The target is the sporulation-control protein of Aliicoccus persicus, or possibly one domain of it.

Target sequence: MYTYLQCNIPGLSLLIEGETNTIELGVPIKGIIEFNSSAQDVTINKLDISLMGVREKGRALKLDRFNVNHSVEIEPNSLLKYPFKMMVDKSKFNINMIVEFDVRINTSIGDFESSSTFVHVLREETQ

The site runs along a β-strand near the target's C-terminus and takes in the N-terminal strand and nearby loops. The binder is an 89-residue minibinder.

Starting sequence: NNNLEASLIIQRSKFKSGGEITGDLKVEAEVIDKKDPKKKKTGVVPMPRPYRMSEEVAKKILKELKNQGFSEEELKELRKLIDLYKKLQ

Structure prediction before any mutation:
């Protein structure tokens, strides 16, 4: 497991882990999002994850999205887990892009934004 | 170097609460020797204050990775990836 994001703030620990440190076309990106609350109630109001293709010129392309569009309350001293699976849309991606994992989370104790950029030599699936 | 396969995960994060904003940058590096994949090297460099990859930040990251035991050949491959990220950020 690779750490995509780790954030520890008063009242909440956030960990996002994934199975890969490289992006391959046609191979799912799988992982888990973990919220660990401490001694207070925390509400997750919005969780939005975008997989973006970033290139030297032009706008970043949204390759996939994972979201939770309803409020979830985390009890004190408890753990909440969200498994996720994302896929690079092969029709939108090319060798000149790199992939960025953008996270936006709104909570009762604050708002969190993060990006994790995978920088590596891209492997094509087909021969 | 054709025998080395390098990768980076470059994390930027920002948290906002009650008017306070905190942020950091973290680099996770991996280099695999294709001839001997068991010789995989990994390193993590947290950079608590810089939010952006600058030349100064890049040099500090590479120095720390060298201190963690990455070879000059491995650092050369990782530098290529840092330069790519700088171009795209």
């Amino acid at each position: 497991m690779y750490t995509y994001l780790q954030c520890n703030i008063p009242g909440l620990s956030l960990l996002i882990e994934g199975e890969t440190n490289t992006i391959e076309l046609g191979v799912p990106i799988k992982g888990i999002i973990e919220f660990n609350s401490s001694a207070q109630d925390v509400t997750i109001n919005k969780l939005d994850i975008s997989l973006m293709g970033v290139r030297e010129k032009g706008r970043a392309l949204k390759l996939d999205r994972f979201n939770v569009n309803h409020s979830v309350e985390i009890e004190p001293n408890s753990l909440l887990k969200y498994p996720f699976k994302m896929m690079v849309d092969k029709s939108k991606f090319n060798i000149n892009m790199i992939v960025e994992f953008d996270v936006r989370i709104n909570t009762s104790i604050g708002d969190f934004e993060s990006s994790s950029t995978f920088v590596h030599v891209l492997r094509e699936e087909t021969q | 170097n054709n025998n080395l396969e390098a990768s980076l995960i470059i994390q930027r994060s920002k948290f906002k609460s009650g008017g306070e904003i905190t942020g950091d940058l973290k680099v996770e590096a991996e280099v695999i020797d294709k001839k001997d994949p068991k010789k995989k090297k990994t390193g993590v460099v947290p950079m608590p204050r810089p939010y952006r990859m600058s030349e100064e930040v890049a040099k500090k990251i590479l120095k720390e990775l060298k201190n963690q035991g990455f070879s000059e050949e491995e650092l050369k491959e990782l530098r290529k990836l840092i330069d790519l990220y700088k171009k795209l950020q």

In the starting complex, the binder's first strand pairs with the target strand from Asp111 to Val119 through backbone hydrogen bonds. Its second strand reaches target Tyr2 and Asn21, and its second helix lies against target Arg55, Glu56, Ile98, Thr117, Val119 and His120.

Every structure and binding outcome here comes from computation, with no experimental measurement. Each design carries one binder mutation and is compared with the parent sequence, the best one so far.

## Design 1: p.Leu88Phe

Leu88, in the binder's second helix, rests against target Arg55, Glu56 and Ile98. With phenylalanine, predicted binding is stronger. The ring keeps these contacts and reaches target Val54, probably filling the patch more completely. Binder Gln11 loses its hydrogen bond to the target Leu5 backbone, and binder Lys87 its salt bridge to target Glu56. The mutation enters the parent sequence.

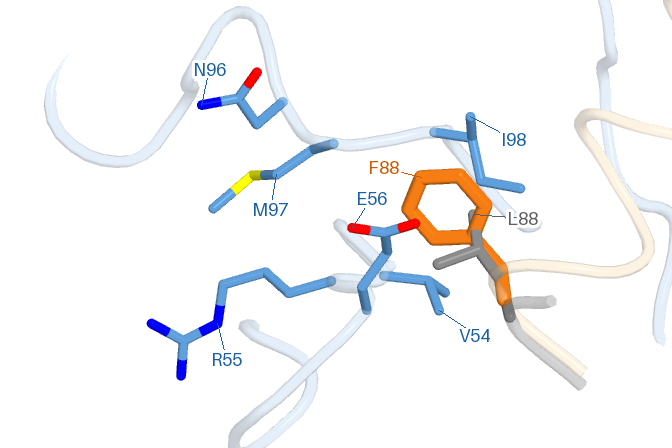
p.Leu88Phe near target Val54, Arg55, Glu56 and Ile98, with the old side chain gray, the new one orange and target residues blue. Here and below, any dashes link polar atoms that lie close in one sampled model; the text goes by what most predictions agree on, which may be fewer bonds.

## Design 2: p.Lys16Asn

Lys16, in the first strand, makes a backbone hydrogen bond with target Asp111. Predicted binding is essentially unchanged by asparagine. The bond persists, as expected of a main-chain interaction, and binder Phe15 gains contact with target Ile109. The parent sequence keeps lysine.

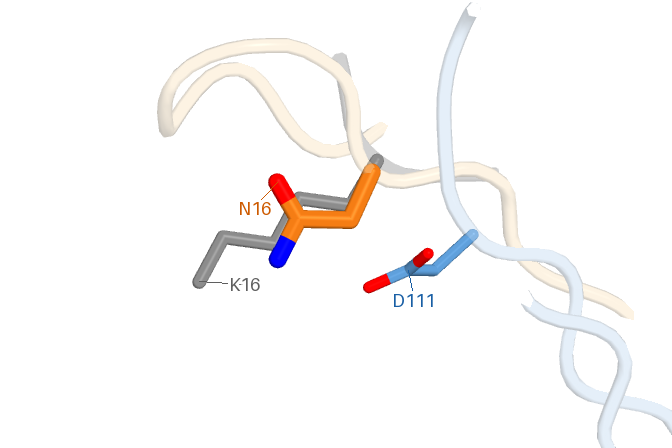
p.Lys16Asn beside target Asp111.

## Design 3: p.Lys87His

Lys87, in the second helix, leans on target Glu56. The histidine variant is about as likely to bind, by the model. It touches the same residue, and with the salt bridge already absent from the parent sequence, the positive charge probably matters little. Lysine stays.

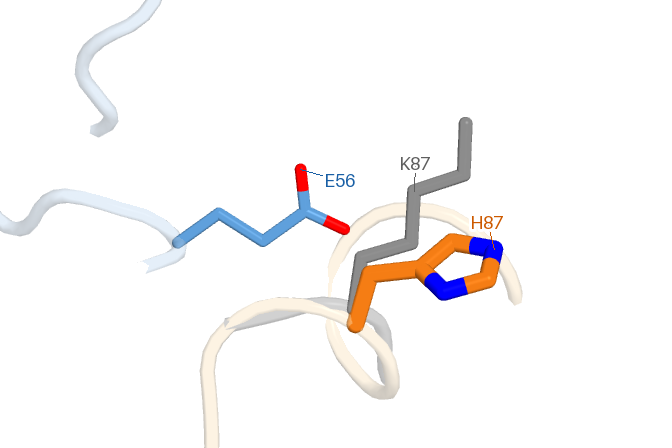
p.Lys87His beside target Glu56.

## Design 4: p.Gln11Asn

Gln11, in the first strand, only brushes target Thr3 to Gln6 and Ser114 to Ser116. Shortening it to asparagine improves predicted binding. Asn11 hydrogen-bonds to target Ser116 and to the backbone of target Tyr4 and Ser115, although binder Glu30 loses its packing against target Tyr2. With one methylene fewer, the amide seems well placed to link the two target strands. The parent sequence is now p.Gln11Asn + p.Leu88Phe.

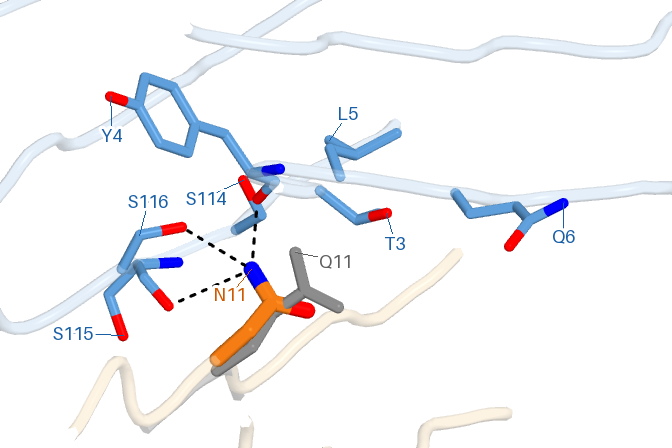
p.Gln11Asn among target Thr3 to Gln6 and Ser114 to Ser116.

## Design 5: p.Phe88Trp

Phe88 sits against target Val54, Arg55, Glu56 and Ile98. With tryptophan, predicted binding is much weaker. The indole touches the same residues, and binder Glu30 regains packing against target Tyr2, so the contacts do not explain the drop. The larger ring may fit the patch poorly. Phenylalanine is retained.

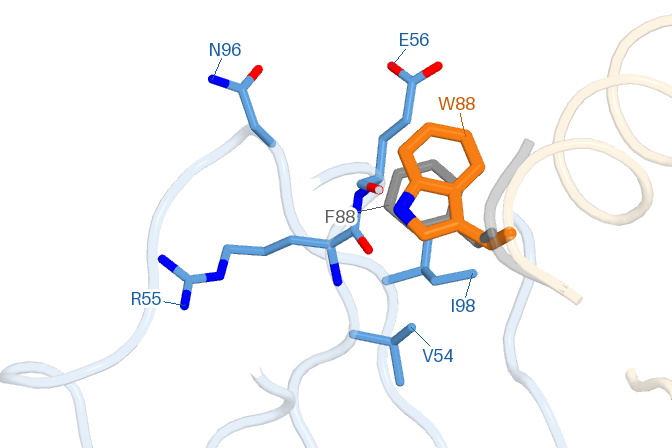
p.Phe88Trp near target Val54, Arg55, Glu56 and Ile98.

## Design 6: p.Ala6Tyr

Ala6, early in the first strand, makes only glancing contact with target His120. Tyrosine reduces predicted binding and is not adopted. It merely skims target Val119 and His120, suggesting that the added bulk finds no pocket to fill.

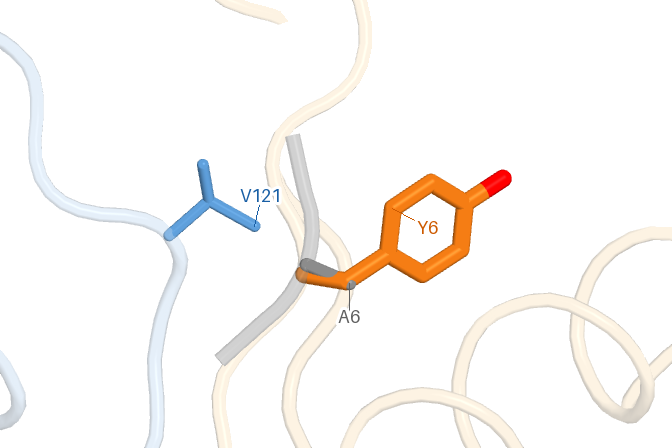
p.Ala6Tyr near target Val121.

## Design 7: p.Ala6Ile

The same alanine, at the fringe of target His120, becomes a β-branched residue of a kind common in strands. This design is less likely to bind, by the model. Ile6 only grazes target His120 and Val121, and these contacts give no clear reason for the decline. Alanine remains.

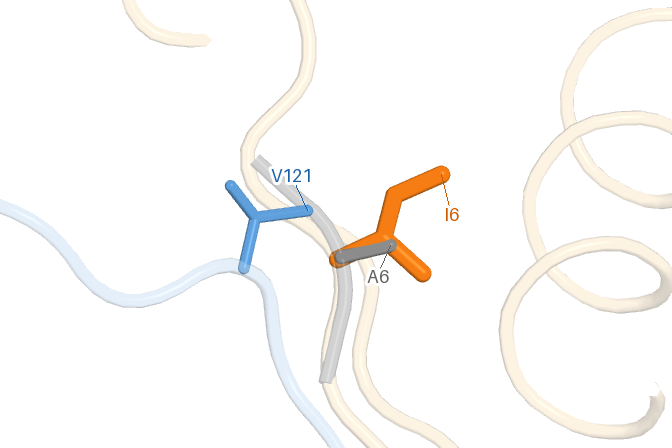
p.Ala6Ile near target Val121.

## Design 8: p.Lys26Leu

Lys26, in the second strand, lies just within reach of target Thr3 and Gln6. Leucine is computed to be highly unfavorable, and no reliable binding pose emerges. Such light contacts cannot account for this, though the lysine's charge or long, flexible chain may matter indirectly. The parent sequence is kept.

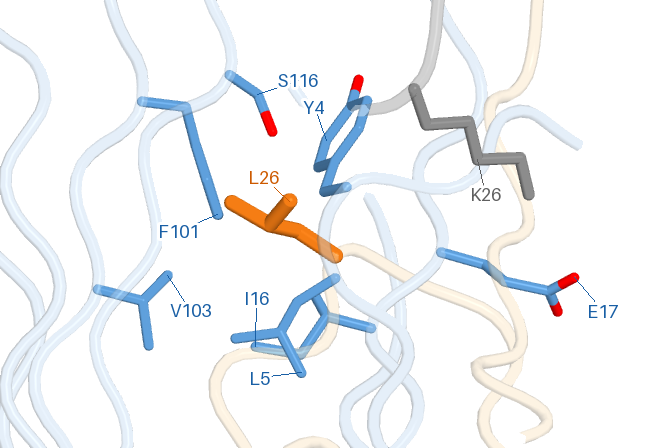
p.Lys26Leu, with the variant overlaid on the parent pose, shown with target Tyr4, Leu5, Phe101 and Ser116.

## Design 9: p.Leu81Glu

Leu81, in the second helix, covers target Val119 and His120. Predicted binding falls sharply with glutamate, and the model cannot place the binder with confidence. A carboxylate is costly to strip of water and probably suits the nonpolar valine surface poorly. Leucine stays.

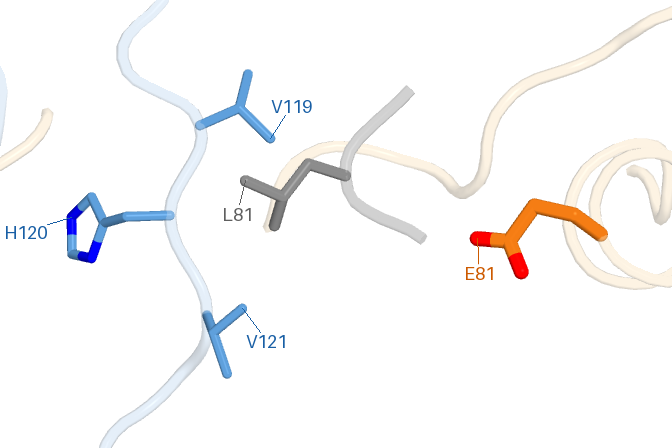
p.Leu81Glu, with the variant overlaid on the parent pose, near target Val119, His120 and Val121.

## Design 10: p.Ile9Trp

Binder Ile9, in the first strand, nestles against target Tyr2, Asn21 and Phe118. Tryptophan makes predicted binding much weaker. It keeps contact with target Phe118, reaches Tyr4, Ile23, Phe101 and Ser116, and hydrogen-bonds to the Asn21 backbone. Binder Ser7 now touches target Phe118 but loses its hydrogen bond to Asn21, and binder Glu30 loses its bond to target Tyr2. The indole appears to gain contacts by unsettling its neighbors, and the mutation is dropped.

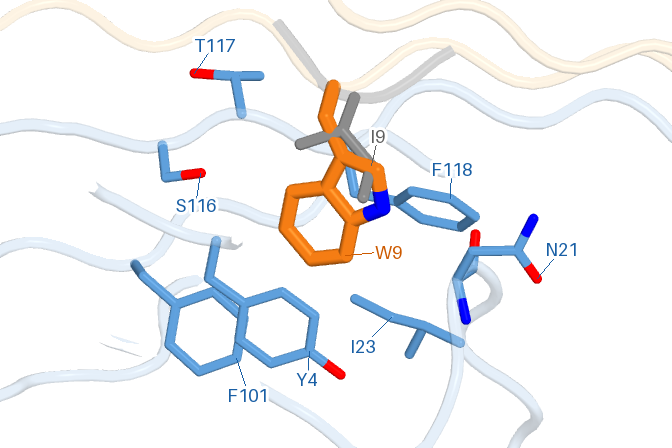
p.Ile9Trp among target Tyr4, Asn21, Ile23, Phe101, Ser116 and Phe118.

## Design 11: p.Tyr85Asn

Tyr85, in the second helix, lies over target Thr117 and Val119. The asparagine variant is far less likely to bind, by the model, and has no dependable pose. A short polar amide presumably cannot cover this face of the strand as an aromatic ring does. Tyrosine is retained.

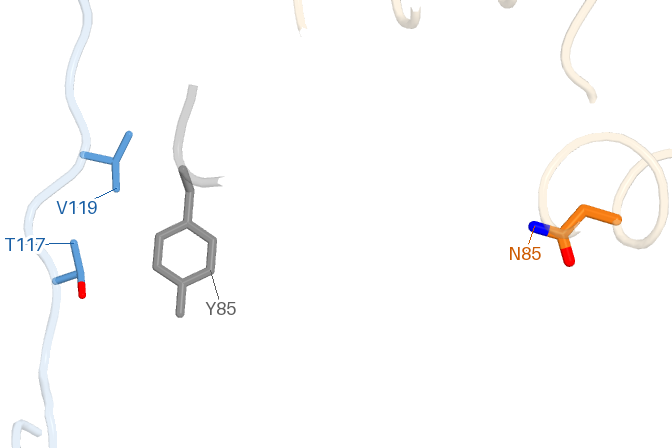
p.Tyr85Asn, with the variant overlaid on the parent pose, near target Thr117 and Val119.

## Design 12: p.Leu81Asp

Here aspartate replaces the leucine resting on target Val119 and His120. Predicted binding is greatly reduced, and the binder's placement is uncertain. Both acids give this result, which suggests a need for nonpolar contact, and aspartate also tends to destabilize helices. The parent sequence stands.

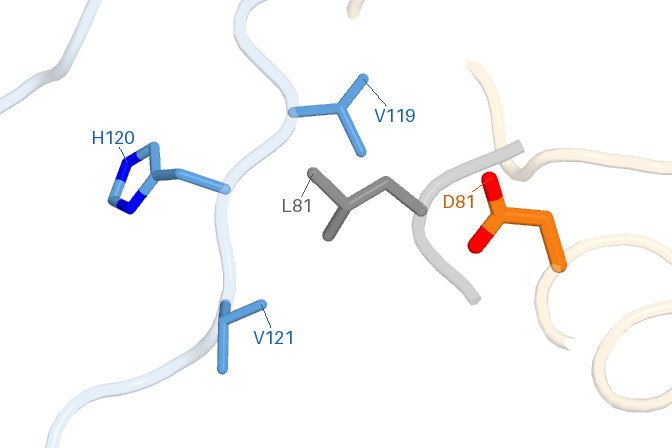
p.Leu81Asp, with the variant overlaid on the parent pose, near target Val119, His120 and Val121.

## Design 13: p.Lys26Thr

Threonine, small and polar, replaces the lysine that skirts target Thr3 and Gln6. Predicted binding is much weaker, with no convincing pose. Polar and nonpolar replacements thus fare alike, pointing to some role of the lysine that its target contacts do not reveal. Lysine stays.

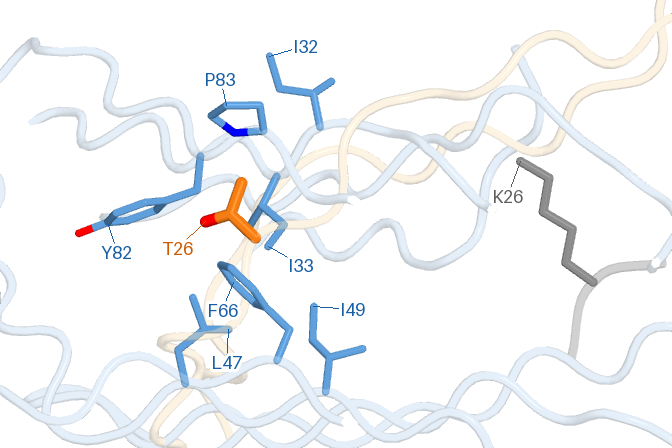
p.Lys26Thr, with the variant overlaid on the parent pose, shown with target Ile32, Leu47, Ile49, Phe66 and Tyr82.

## Design 14: p.Ile10His

Ile10, in the first strand, shares a backbone hydrogen bond with target Thr117. Histidine is computed to be strongly unfavorable, leaving no trustworthy pose. Histidine could in principle make the same bond, so isoleucine may instead be needed to steady the strand or pack within the binder. It is retained.

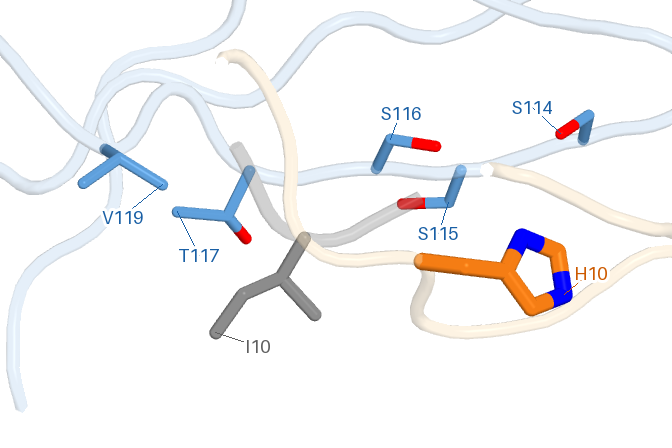
p.Ile10His near target Ser114 to Thr117 and Val119.

## Design 15: p.Ala6Leu

Leucine replaces the alanine that lightly touches target His120. Predicted binding is reduced. Leu6 makes only marginal contact with target His120 and Val121, while binder Arg12 gains a salt bridge to target Glu100. Like tyrosine and isoleucine, leucine seems to add bulk without useful packing, and alanine is kept.

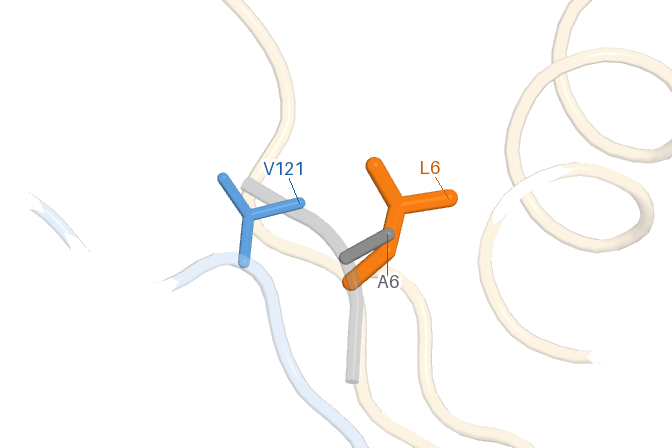
p.Ala6Leu near target Val121.

## Design 16: p.Phe88Ala

This mutation removes the ring lying against target Val54, Arg55, Glu56 and Ile98. The design is much less likely to bind, by the model. Ala88 scarcely reaches target Val54 and Ile98, and binder Glu30 loses its hydrogen bond to target Tyr2. Taken with the leucine and tryptophan results, this suggests that the patch needs filling and that phenylalanine is about the right size. It remains in place.

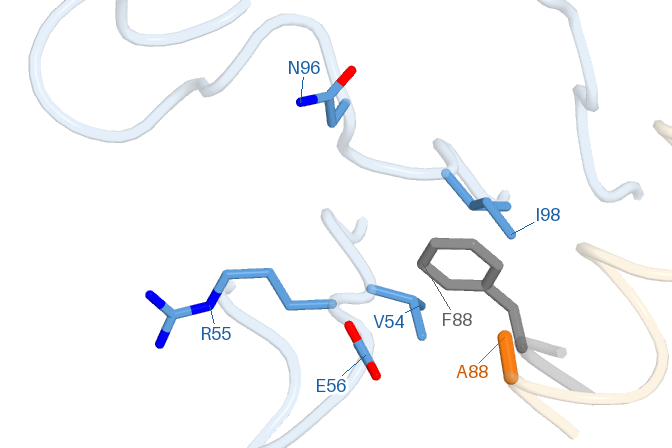
p.Phe88Ala near target Val54, Arg55, Glu56 and Ile98.

## Design 17: p.Glu28Val

Glu28, in the second strand, hydrogen-bonds to the backbone of target Thr3. Predicted binding is weaker with valine, whose side chain cannot make that bond and only brushes Thr3. Binder Glu30 also loses its bond to target Tyr2, and binder Ile9 shifts from target Tyr2 to Tyr4. The hold on the target's N-terminal strand probably loosens. Glutamate stays.

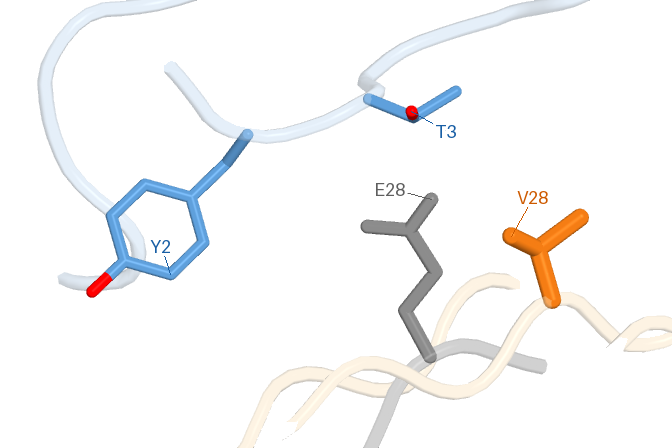
p.Glu28Val beside target Tyr2 and Thr3.

## Design 18: p.Phe15Arg

Phe15, in the first strand, is cradled by target Ile9, Gly110, Asp111 and Phe112. Arginine greatly reduces predicted binding. It touches target Cys7, Ile9 and Phe112 and hydrogen-bonds to the Asn8 backbone, but gives up packing against Gly110 and Asp111. Binder Ser17 also loses its bond to the target Ile109 backbone. This largely nonpolar spot probably suits a ring better than a charge, and phenylalanine is kept.

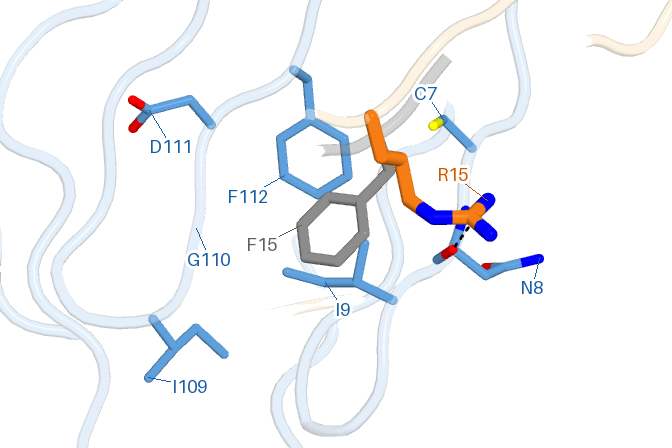
p.Phe15Arg among target Cys7, Asn8, Ile9 and Ile109 to Phe112.

## Final design and target preferences

The best design overall is p.Gln11Asn + p.Leu88Phe. Its predicted binding is much stronger than that of the starting sequence, and its interface is modelled with confidence.

Final sequence: NNNLEASLIINRSKFKSGGEITGDLKVEAEVIDKKDPKKKKTGVVPMPRPYRMSEEVAKKILKELKNQGFSEEELKELRKLIDLYKKFQ

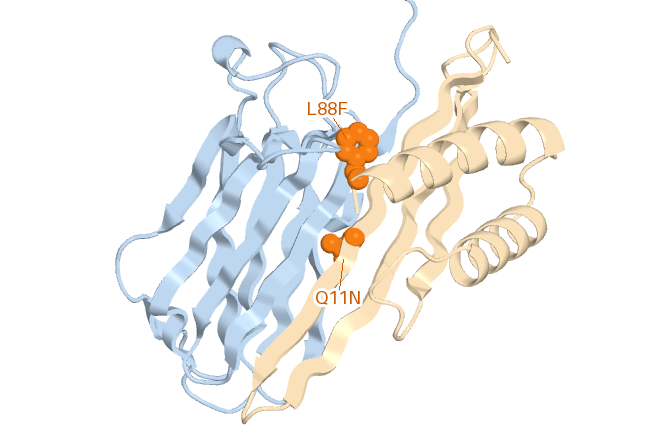
The final complex, with the target pale blue, the binder pale orange and the side chains that differ from the start as orange spheres.

The predictions favor a binder that pairs with the target strand through the backbone of its residues 8, 10, 12, 14 and 16 and adds closely fitted side chains. On the binder's first strand, they favor Ile9 against target Tyr2 and Phe118, Phe15 against target Ile9 and Phe112, and the short amide of Asn11 between the two target strands. On its helix, they favor nonpolar Leu81 and aromatic Tyr85 over target Val119, with Phe88 on the Val54 and Ile98 patch. Binder Glu28 and Glu30 supply hydrogen bonds to the target's N-terminal strand.

Binder Ile10 and Lys26 are best preserved, although their target contacts do not show why, while positions 16 and 87 tolerate the polar substitutions tried. The predictions disfavor extra bulk at binder position 6, tryptophan at 9 or 88, arginine at 15, valine at 28, acids at 81, and small replacements for the rings at 85 and 88.